Designing a small helical binder for a gp436 family protein

A binder that lies against a helical surface has to cover exposed nonpolar side chains without stranding the charged and polar groups beside them. The site on this target, a gp436 family protein from Betaproteobacteria, mixed both kinds of chemistry. Every structure and binding outcome described here came from prediction, and nothing was measured.

Target sequence: MSYATQQDMVSRFGNREMVALTDRDNTGVIDASVLSGGLTAADNEINVYLAGRYDLPLASTPTIVRDFACDIARYRLCSSEVTETKEIRDRYKDAVAFFTKVSRGEISLGLNALQQPIVATAGGVKSISSPGVFTDEALDGY

Starting binder, 65 residues: DEIREAALRIADEFLRRHGPSEQMAAAIYSIIENDGPRDSIEVIARLFDLRDDEDLARELERLLQ

A model of the two together, with the target as the first chain:
Amino acid sequence: MSYATQQDMVSRFGNREMVALTDRDNTGVIDASVLSGGLTAADNEINVYLAGRYDLPLASTPTIVRDFACDIARYRLCSSEVTETKEIRDRYKDAVAFFTKVSRGEISLGLNALQQPIVATAGGVKSISSPGVFTDEALDGY
Amino acid sequence: DEIREAALRIADEFLRRHGPSEQMAAAIYSIIENDGPRDSIEVIARLFDLRDDEDLARELERLLQ
Repeated sequence: MSYATQQDMVSRFGNREMVALTDRDNTGVIDASVLSGGLTAADNEINVYLAGRYDLPLASTPTIVRDFACDIARYRLCSSEVTETKEIRDRYKDAVAFFTKVSRGEISLGLNALQQPIVATAGGVKSISSPGVFTDEALDGY
Repeated sequence: DEIREAALRIADEFLRRHGPSEQMAAAIYSIIENDGPRDSIEVIARLFDLRDDEDLARELERLLQ
């Protein structure tokens, strides 16, 4: 699952900027293959932060996650071929700060459906009774 | 190639220390295999710092030096 699409990138940054970031052959159009590489890099980076707390792929992508995925993808498109601006780097740092807090549990994405990323077994979470753990048959001597 | 192989060994050690999450391991390996070495090391070293594993983060960053 991808957190953002080419259309999301164009909507957020505009066609001219997306051509400037991806068009390595001066064709005048967005290079979909280059752009897909940047989106994949963003997906992988976000998954590193989320994998410890959420089942992936997410059931739905919150708008803030999609928007930050766009910012990360734009940053990664700059990494070797295009010089990043301060604005691009600052938005990337904001995305990293957000996902860092999500990975620490300081921010919740509000994804209650299908969200079972962690069962804390140390320090406070009781086992729910199950047939193998809590039974009255334990009193039968053999 | 050597950088990628060394990064994989360091990532394997991190995953061994912190218990494998199949999803996290897949994300880490995808980054190493598909991203440039500087980008890969930046992201993964940040993860290691988040998990208080600064010796592995330092070892990983040394690959760029």

The binder met the target mainly through its second and third helices. On helix 2, Q23, M24, A27 and I31 lay along the target's stretch from N44 to L56. On helix 3, D39 and E42 formed salt bridges with target R76, R46 formed one with target E45, and L47 and L50 made nonpolar contacts. Each design was built from the best design so far and compared with it. All substitutions are in the binder.

The first design combined D35→V, D39→T, E42→K and L47→D. Loop residue D35 had grazed target A41, D39 and E42 had paired with target R76, and L47 had rested on target V48. It scored far below the start, and no reliable complex emerged. Replacing the acids that faced an arginine, one with a positive charge, and setting a carboxylate against a valine were both plausible costs, though their effects could not be separated.

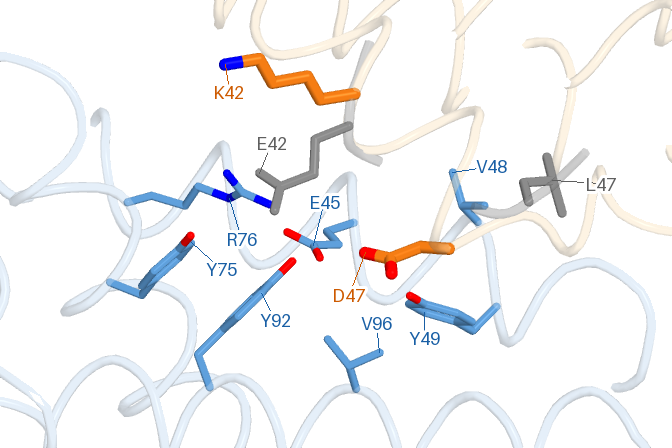
L47→D and E42→K, laid onto the earlier pose near target V48, Y49 and R76, with old side chains gray, new ones orange and target residues blue. Each close-up shows one of several predicted models, with close polar atoms joined by dashes; only those that persist from model to model count as bonds in the text.

L8→K changed a helix 1 leucine that had no consistent contact with the target. Predicted binding was greatly reduced, and the binder could not be placed with confidence. The contacts did not explain this, but the leucine may have supported the binder's own fold.

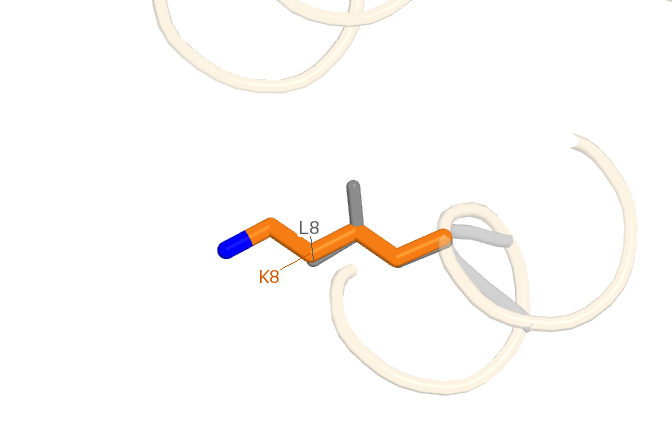
L8→K, laid onto the earlier pose, with no target residue near enough to draw.

Y29→F removed the hydroxyl from a helix 2 tyrosine that also lacked a steady partner on the target. This design scored far below the start and had no dependable binding position. No lost contact accounted for it, so any role of the hydroxyl was probably indirect.

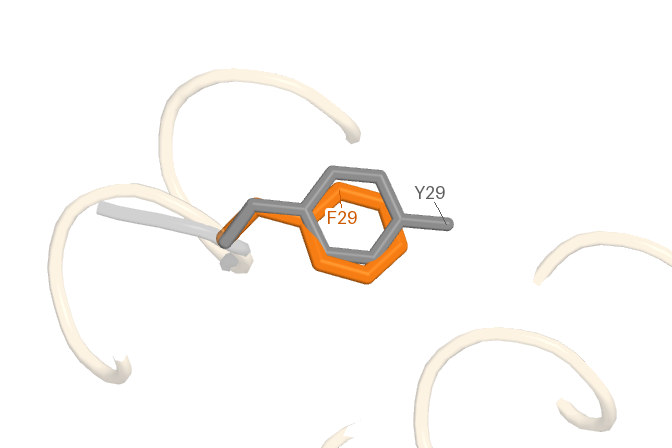
Y29→F, laid onto the earlier pose, with no target residue within drawing range.

D35→N turned the aspartate that brushed target A41 into a neutral amide of similar size. The design was predicted to bind much more weakly, with no trustworthy arrangement of the two chains. So faint a contact hardly explained the result, although the negative charge may have mattered to the loop or its surroundings.

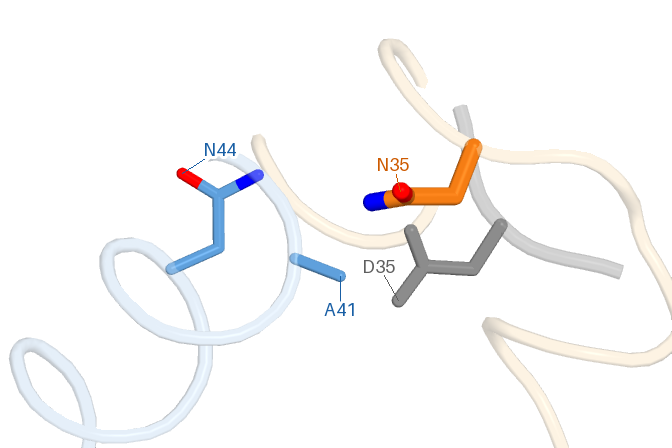
D35→N beside target A41 and N44.

The next design carried E22→P, I31→L and D35→E. E22 had made no regular target contact, I31 had leaned on target N44, and D35 had only skimmed target A41. Predicted binding improved, and this became the best design so far. L31 touched target V48 as well as N44, while E35 lay against target A41 and hydrogen-bonded to N44. P22 stayed clear, but its neighbor Q23 gained contacts with target A51 and D55, and binder L50 lost its contact with target Y49. Glutamate's longer reach and leucine's different branching may both have helped, though no substitution was tested alone.

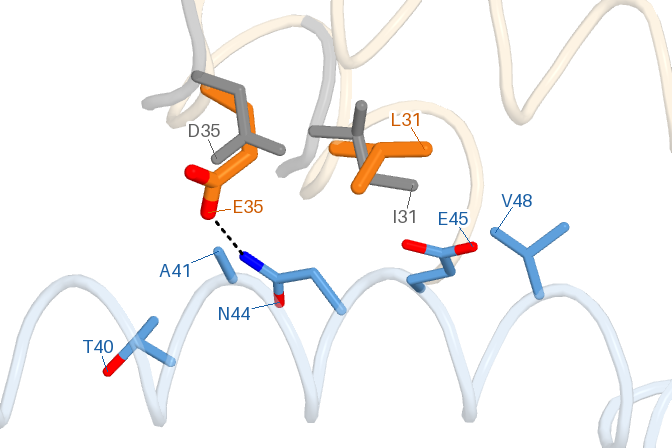
I31→L and D35→E near target A41, N44 and V48.

Onto that design came G19→R, P20→A, S30→N and D52→G. Three of these were loop positions without steady target contacts, while S30, on helix 2, had hydrogen-bonded to target N44. The result was predicted to bind more tightly, and all four substitutions were carried forward. N30 kept the hydrogen bond, R19 just brushed target G141, and A20 and G52 stayed out of the interface. The contacts changed too little to explain the gain, which might have come from altered loop geometry.

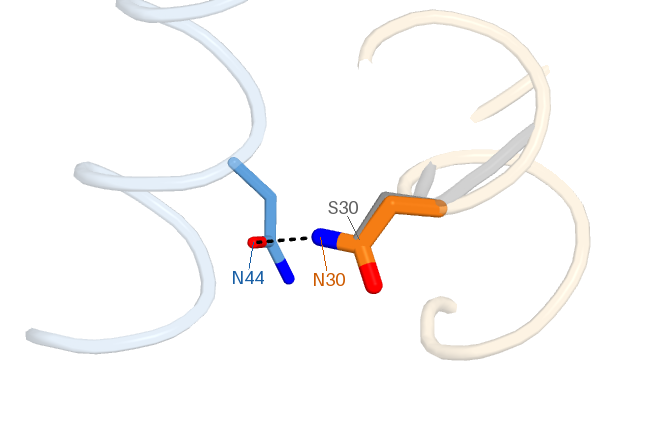
S30→N beside target N44, with the old binder laid onto the new pose.

M24→L replaced the methionine that sat against target A51. Predicted binding was essentially unchanged, and the methionine was retained. Leucine made the same contact, suggesting that either nonpolar side chain could cover the alanine's methyl group.

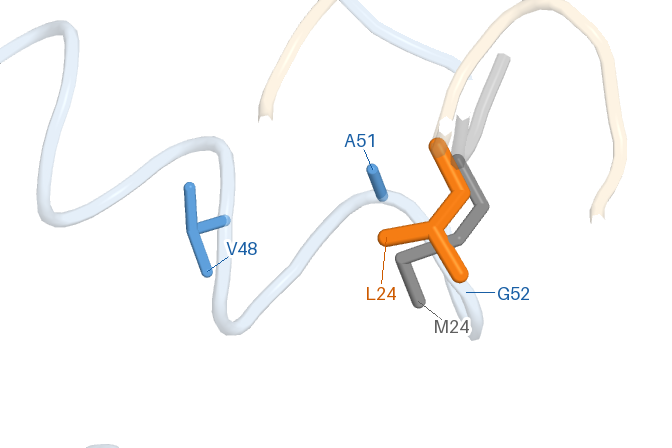
M24→L near target V48, A51 and G52.

M24→L then appeared with E42→S and L50→F. M24 had touched target A51, E42 had formed a salt bridge with target R76, and L50 had rested on target T100. This design scored below the best design so far. S42 scarcely reached the arginine, F50 spread across target T100, S103 and R104, and binder L47 lost its contact with target V48. Since M24→L alone had been neutral, the missing salt bridge or displacement by the larger ring seemed the likelier cause.

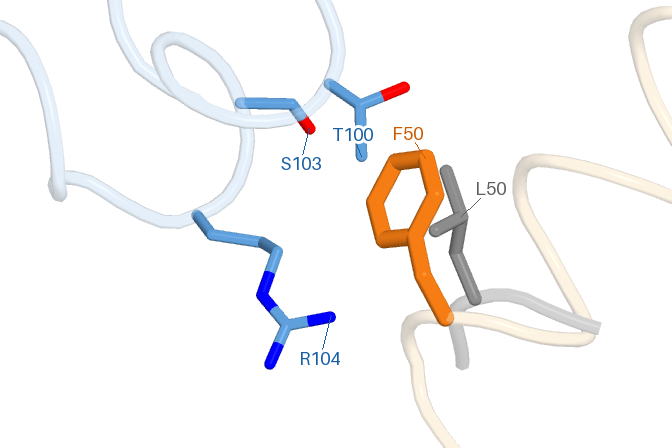
L50→F against target T100, S103 and R104.

Another design joined M24→I, V43→R and R46→M. M24 had covered target A51, and V43 had lain against target E45. R46 had paired with that glutamate, hydrogen-bonded to target Y49 and Y92, and touched target V96, despite lying near the like charge of target R76. Predicted binding fell sharply, and no credible complex formed. Methionine could supply neither the charge nor the hydrogen bonds of R46, and an arginine at 43 apparently did not compensate, although any of the three changes could have contributed.

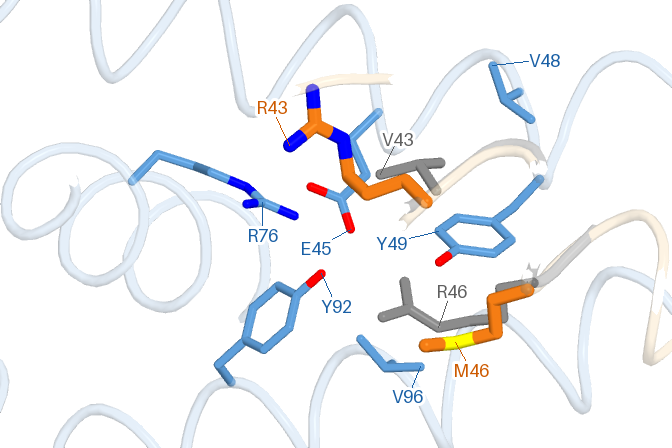
R46→M and V43→R, laid onto the earlier pose near target E45, Y49, R76 and Y92.

S21→G, A27→R and E35→M came next. S21 had touched target G141, A27 had sat against target N47 and V48, and E35 had contacted target A41 and hydrogen-bonded to N44. The design was predicted to bind far more weakly. R27 extended to target A51 and L56, and M35 reached target R76, but the hydrogen bond from position 35 disappeared. So did the contact at 21 and that between binder Q23 and target D55. Arginine may have crowded a space suited to alanine, with the lost hydrogen bond as another possible cost.

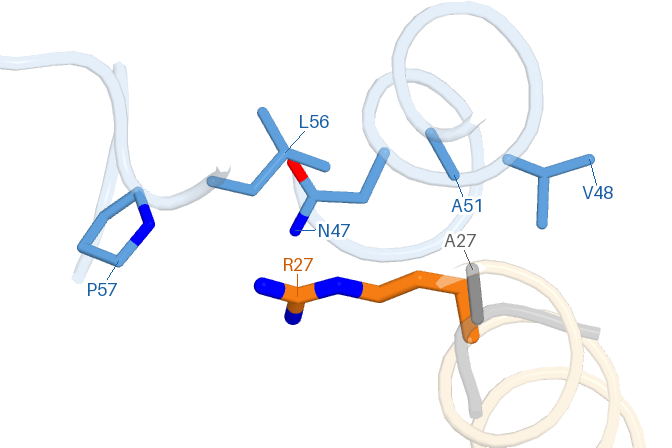
A27→R among target N47, V48, A51 and L56.

M24→L was also combined with E35→Y, V43→I and R46→W. The old residues had met target A51, target A41 and N44, target E45, and the target's E45, Y49 and Y92 cluster, respectively. This variant scored far below the best design so far, and its position on the target was unresolved. Tryptophan could not reproduce arginine's salt bridge and tyrosine removed the acid at 35, so bulky rings may have disrupted two polar attachments together.

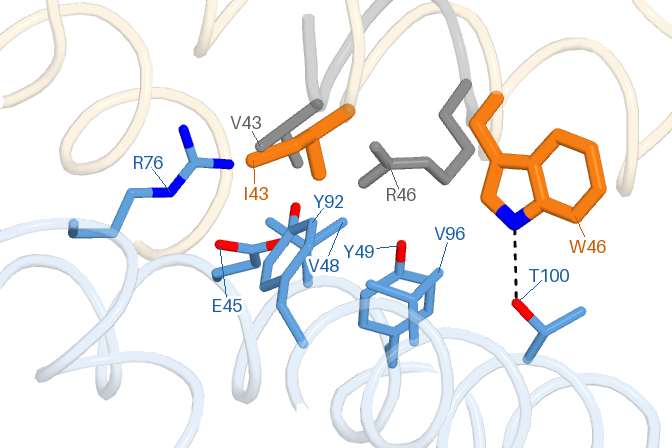
R46→W and V43→I near target E45, Y49, R76 and Y92.

The following design made H18→T, E35→Q and V43→I. H18 had no persistent target contact, E35 had hydrogen-bonded to target N44 beside A41, and V43 had touched target E45. Predicted binding was much reduced. T18 remained away from the target, Q35 preserved the hydrogen bond, and I43 added target Y49. Binder I28 gained a contact with target V48, while binder D39 no longer lay snugly against target R76. These modest changes did not clearly explain the drop, though losing the charge at 35 echoed the earlier D35→N result.

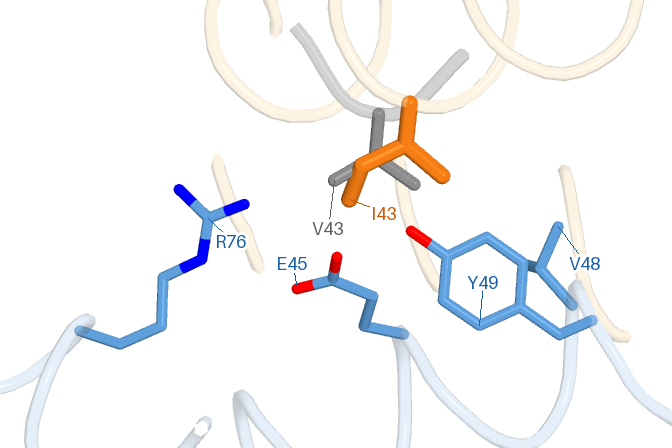
V43→I near target E45, V48, Y49 and R76.

L47→Y put an aromatic ring in place of the leucine resting on target V48. It was predicted to bind more tightly and became the best design so far. The binder shifted on the target, and Y47 contacted both target V48 and Y49. Here the gain belonged to a single substitution, probably because a flat ring of this size covered the valine and the neighboring tyrosine better than leucine had.

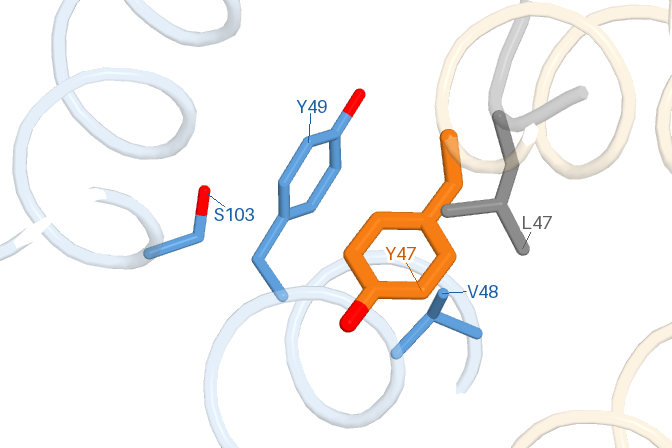
L47→Y beside target V48, Y49 and S103.

With Y47 in place, I28→V, N30→R, R51→Y and E54→I were introduced. I28 and N30 now only grazed target V48 and N44, respectively, and binder R51 and E54 had no lasting target contacts. The design scored far lower. V28 still grazed the valine and I54 stayed clear, yet R30 hydrogen-bonded to target N44 and Y51 to target S103. The contacts therefore offered no explanation, and the cost may have arisen within the binder.

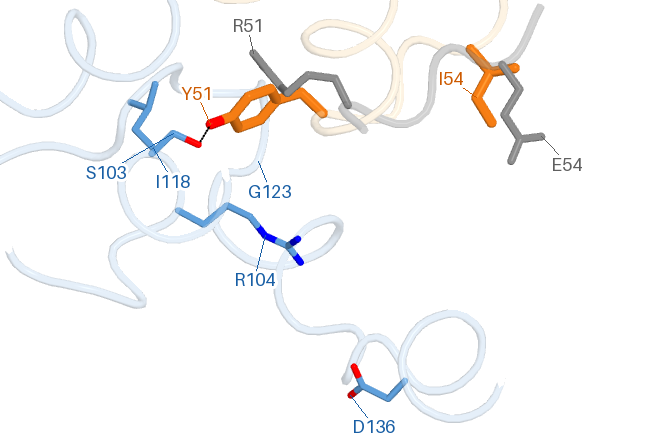
R51→Y and E54→I, with nearby target residues including S103 and R104.

H18→V, R19→K, I28→L and D39→G formed another design. H18 and R19 had no steady partners on the target, I28 had lightly touched target V48, and D39 had lain against target R76 in a salt bridge. Predicted binding dropped steeply, leaving no convincing placement. Glycine removed that charge pair and could have loosened helix 3, making it a reasonable suspect among the four.

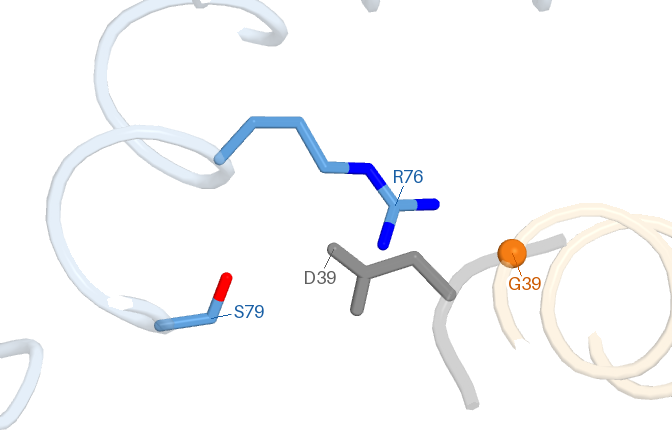
D39→G near target R76 and S79.

D12→R reversed the charge of a helix 1 residue with no regular target contact. Predicted binding stayed about the same, and the aspartate was kept. R12 did not engage the target either, as would be expected of a position facing solvent.

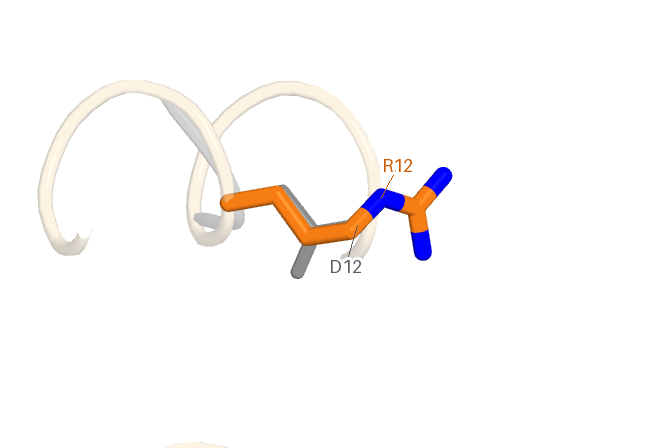
D12→R, with the old binder laid onto the new pose and no target residue close enough to draw.

Y47→W enlarged the ring that covered target V48 and Y49. The design was predicted to bind much more weakly. W47 kept both contacts and reached target S103, but binder L31 lost touch with target V48. The space seemed to suit tyrosine better than either the smaller leucine or the larger tryptophan, which may have nudged helix 2 away.

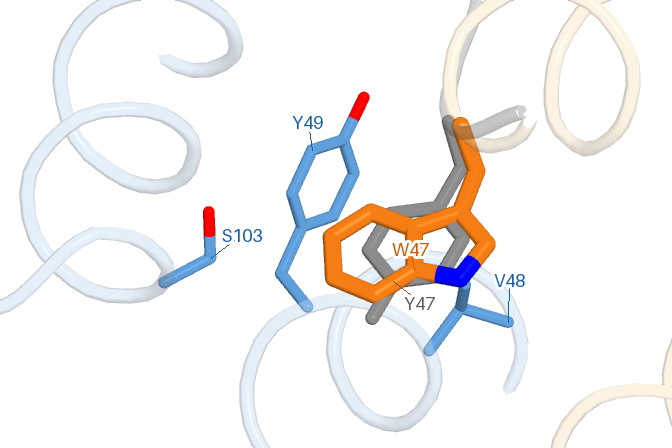
Y47→W beside target V48, Y49 and S103.

S21→K, Y29→F and R46→T were made together. Neither S21 nor Y29 had a steady target contact, whereas R46 had linked target E45, Y49 and Y92 and touched V96. This design scored below the best design so far. The binder moved and its L50 picked up target Y49, but T46 only brushed target Y49 and V96, and K21 and F29 stayed off the target. Losing arginine's polar network was a likely cost, although Y29→F had been unfavorable by itself in the starting design.

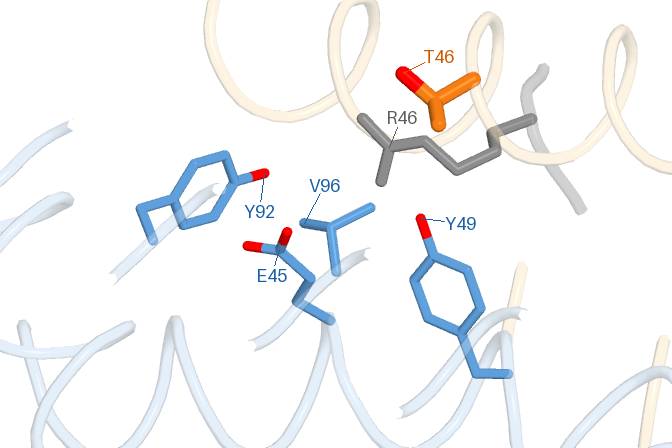
R46→T near target E45, Y49, Y92 and V96.

The best design overall was the one that introduced L47→Y, and it also carried G19→R, P20→A, E22→P, S30→N, I31→L, D35→E and D52→G. It scored far above the start and had a confidently modelled interface.

Final binder: DEIREAALRIADEFLRRHRASPQMAAAIYNLIENEGPRDSIEVIARYFDLRGDEDLARELERLLQ

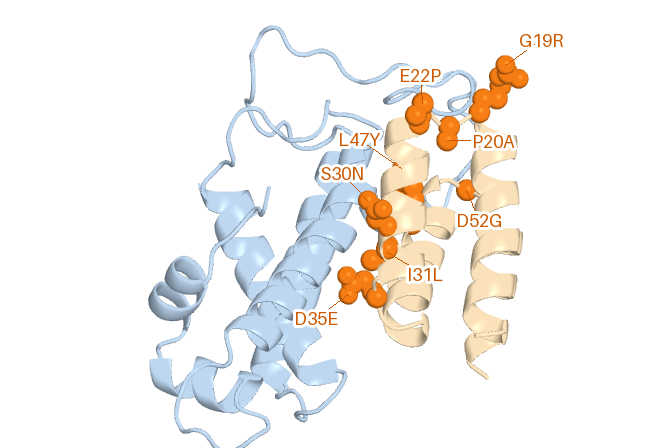
The final complex, with the target pale blue, the binder pale orange and side chains that differ from the start shown as orange spheres.

The predictions favored closely fitted side chains around target V48, flanked by polar attachments. Tyrosine at binder position 47 had the most direct support, with a small A27 and a nonpolar L31 sharing the valine. Methionine or leucine at 24 covered target A51, and L50 met target T100 and R104. Q23, never substituted, hydrogen-bonded to the target backbone at A51, Y54 and L56.

On the polar side, the predictions favored binder R46 for target E45, Y49 and Y92, acids at 39 and 42 for target R76, and glutamate at 35 for target N44, although this evidence came mostly from combined substitutions. They argued against removing those charges, putting tryptophan at 47 and, less certainly, putting an acid at 47 or extra bulk at 27 or 50. They also favored keeping binder L8 and Y29, neither of which steadily touched the target, and gave no reason to add contacts for their own sake.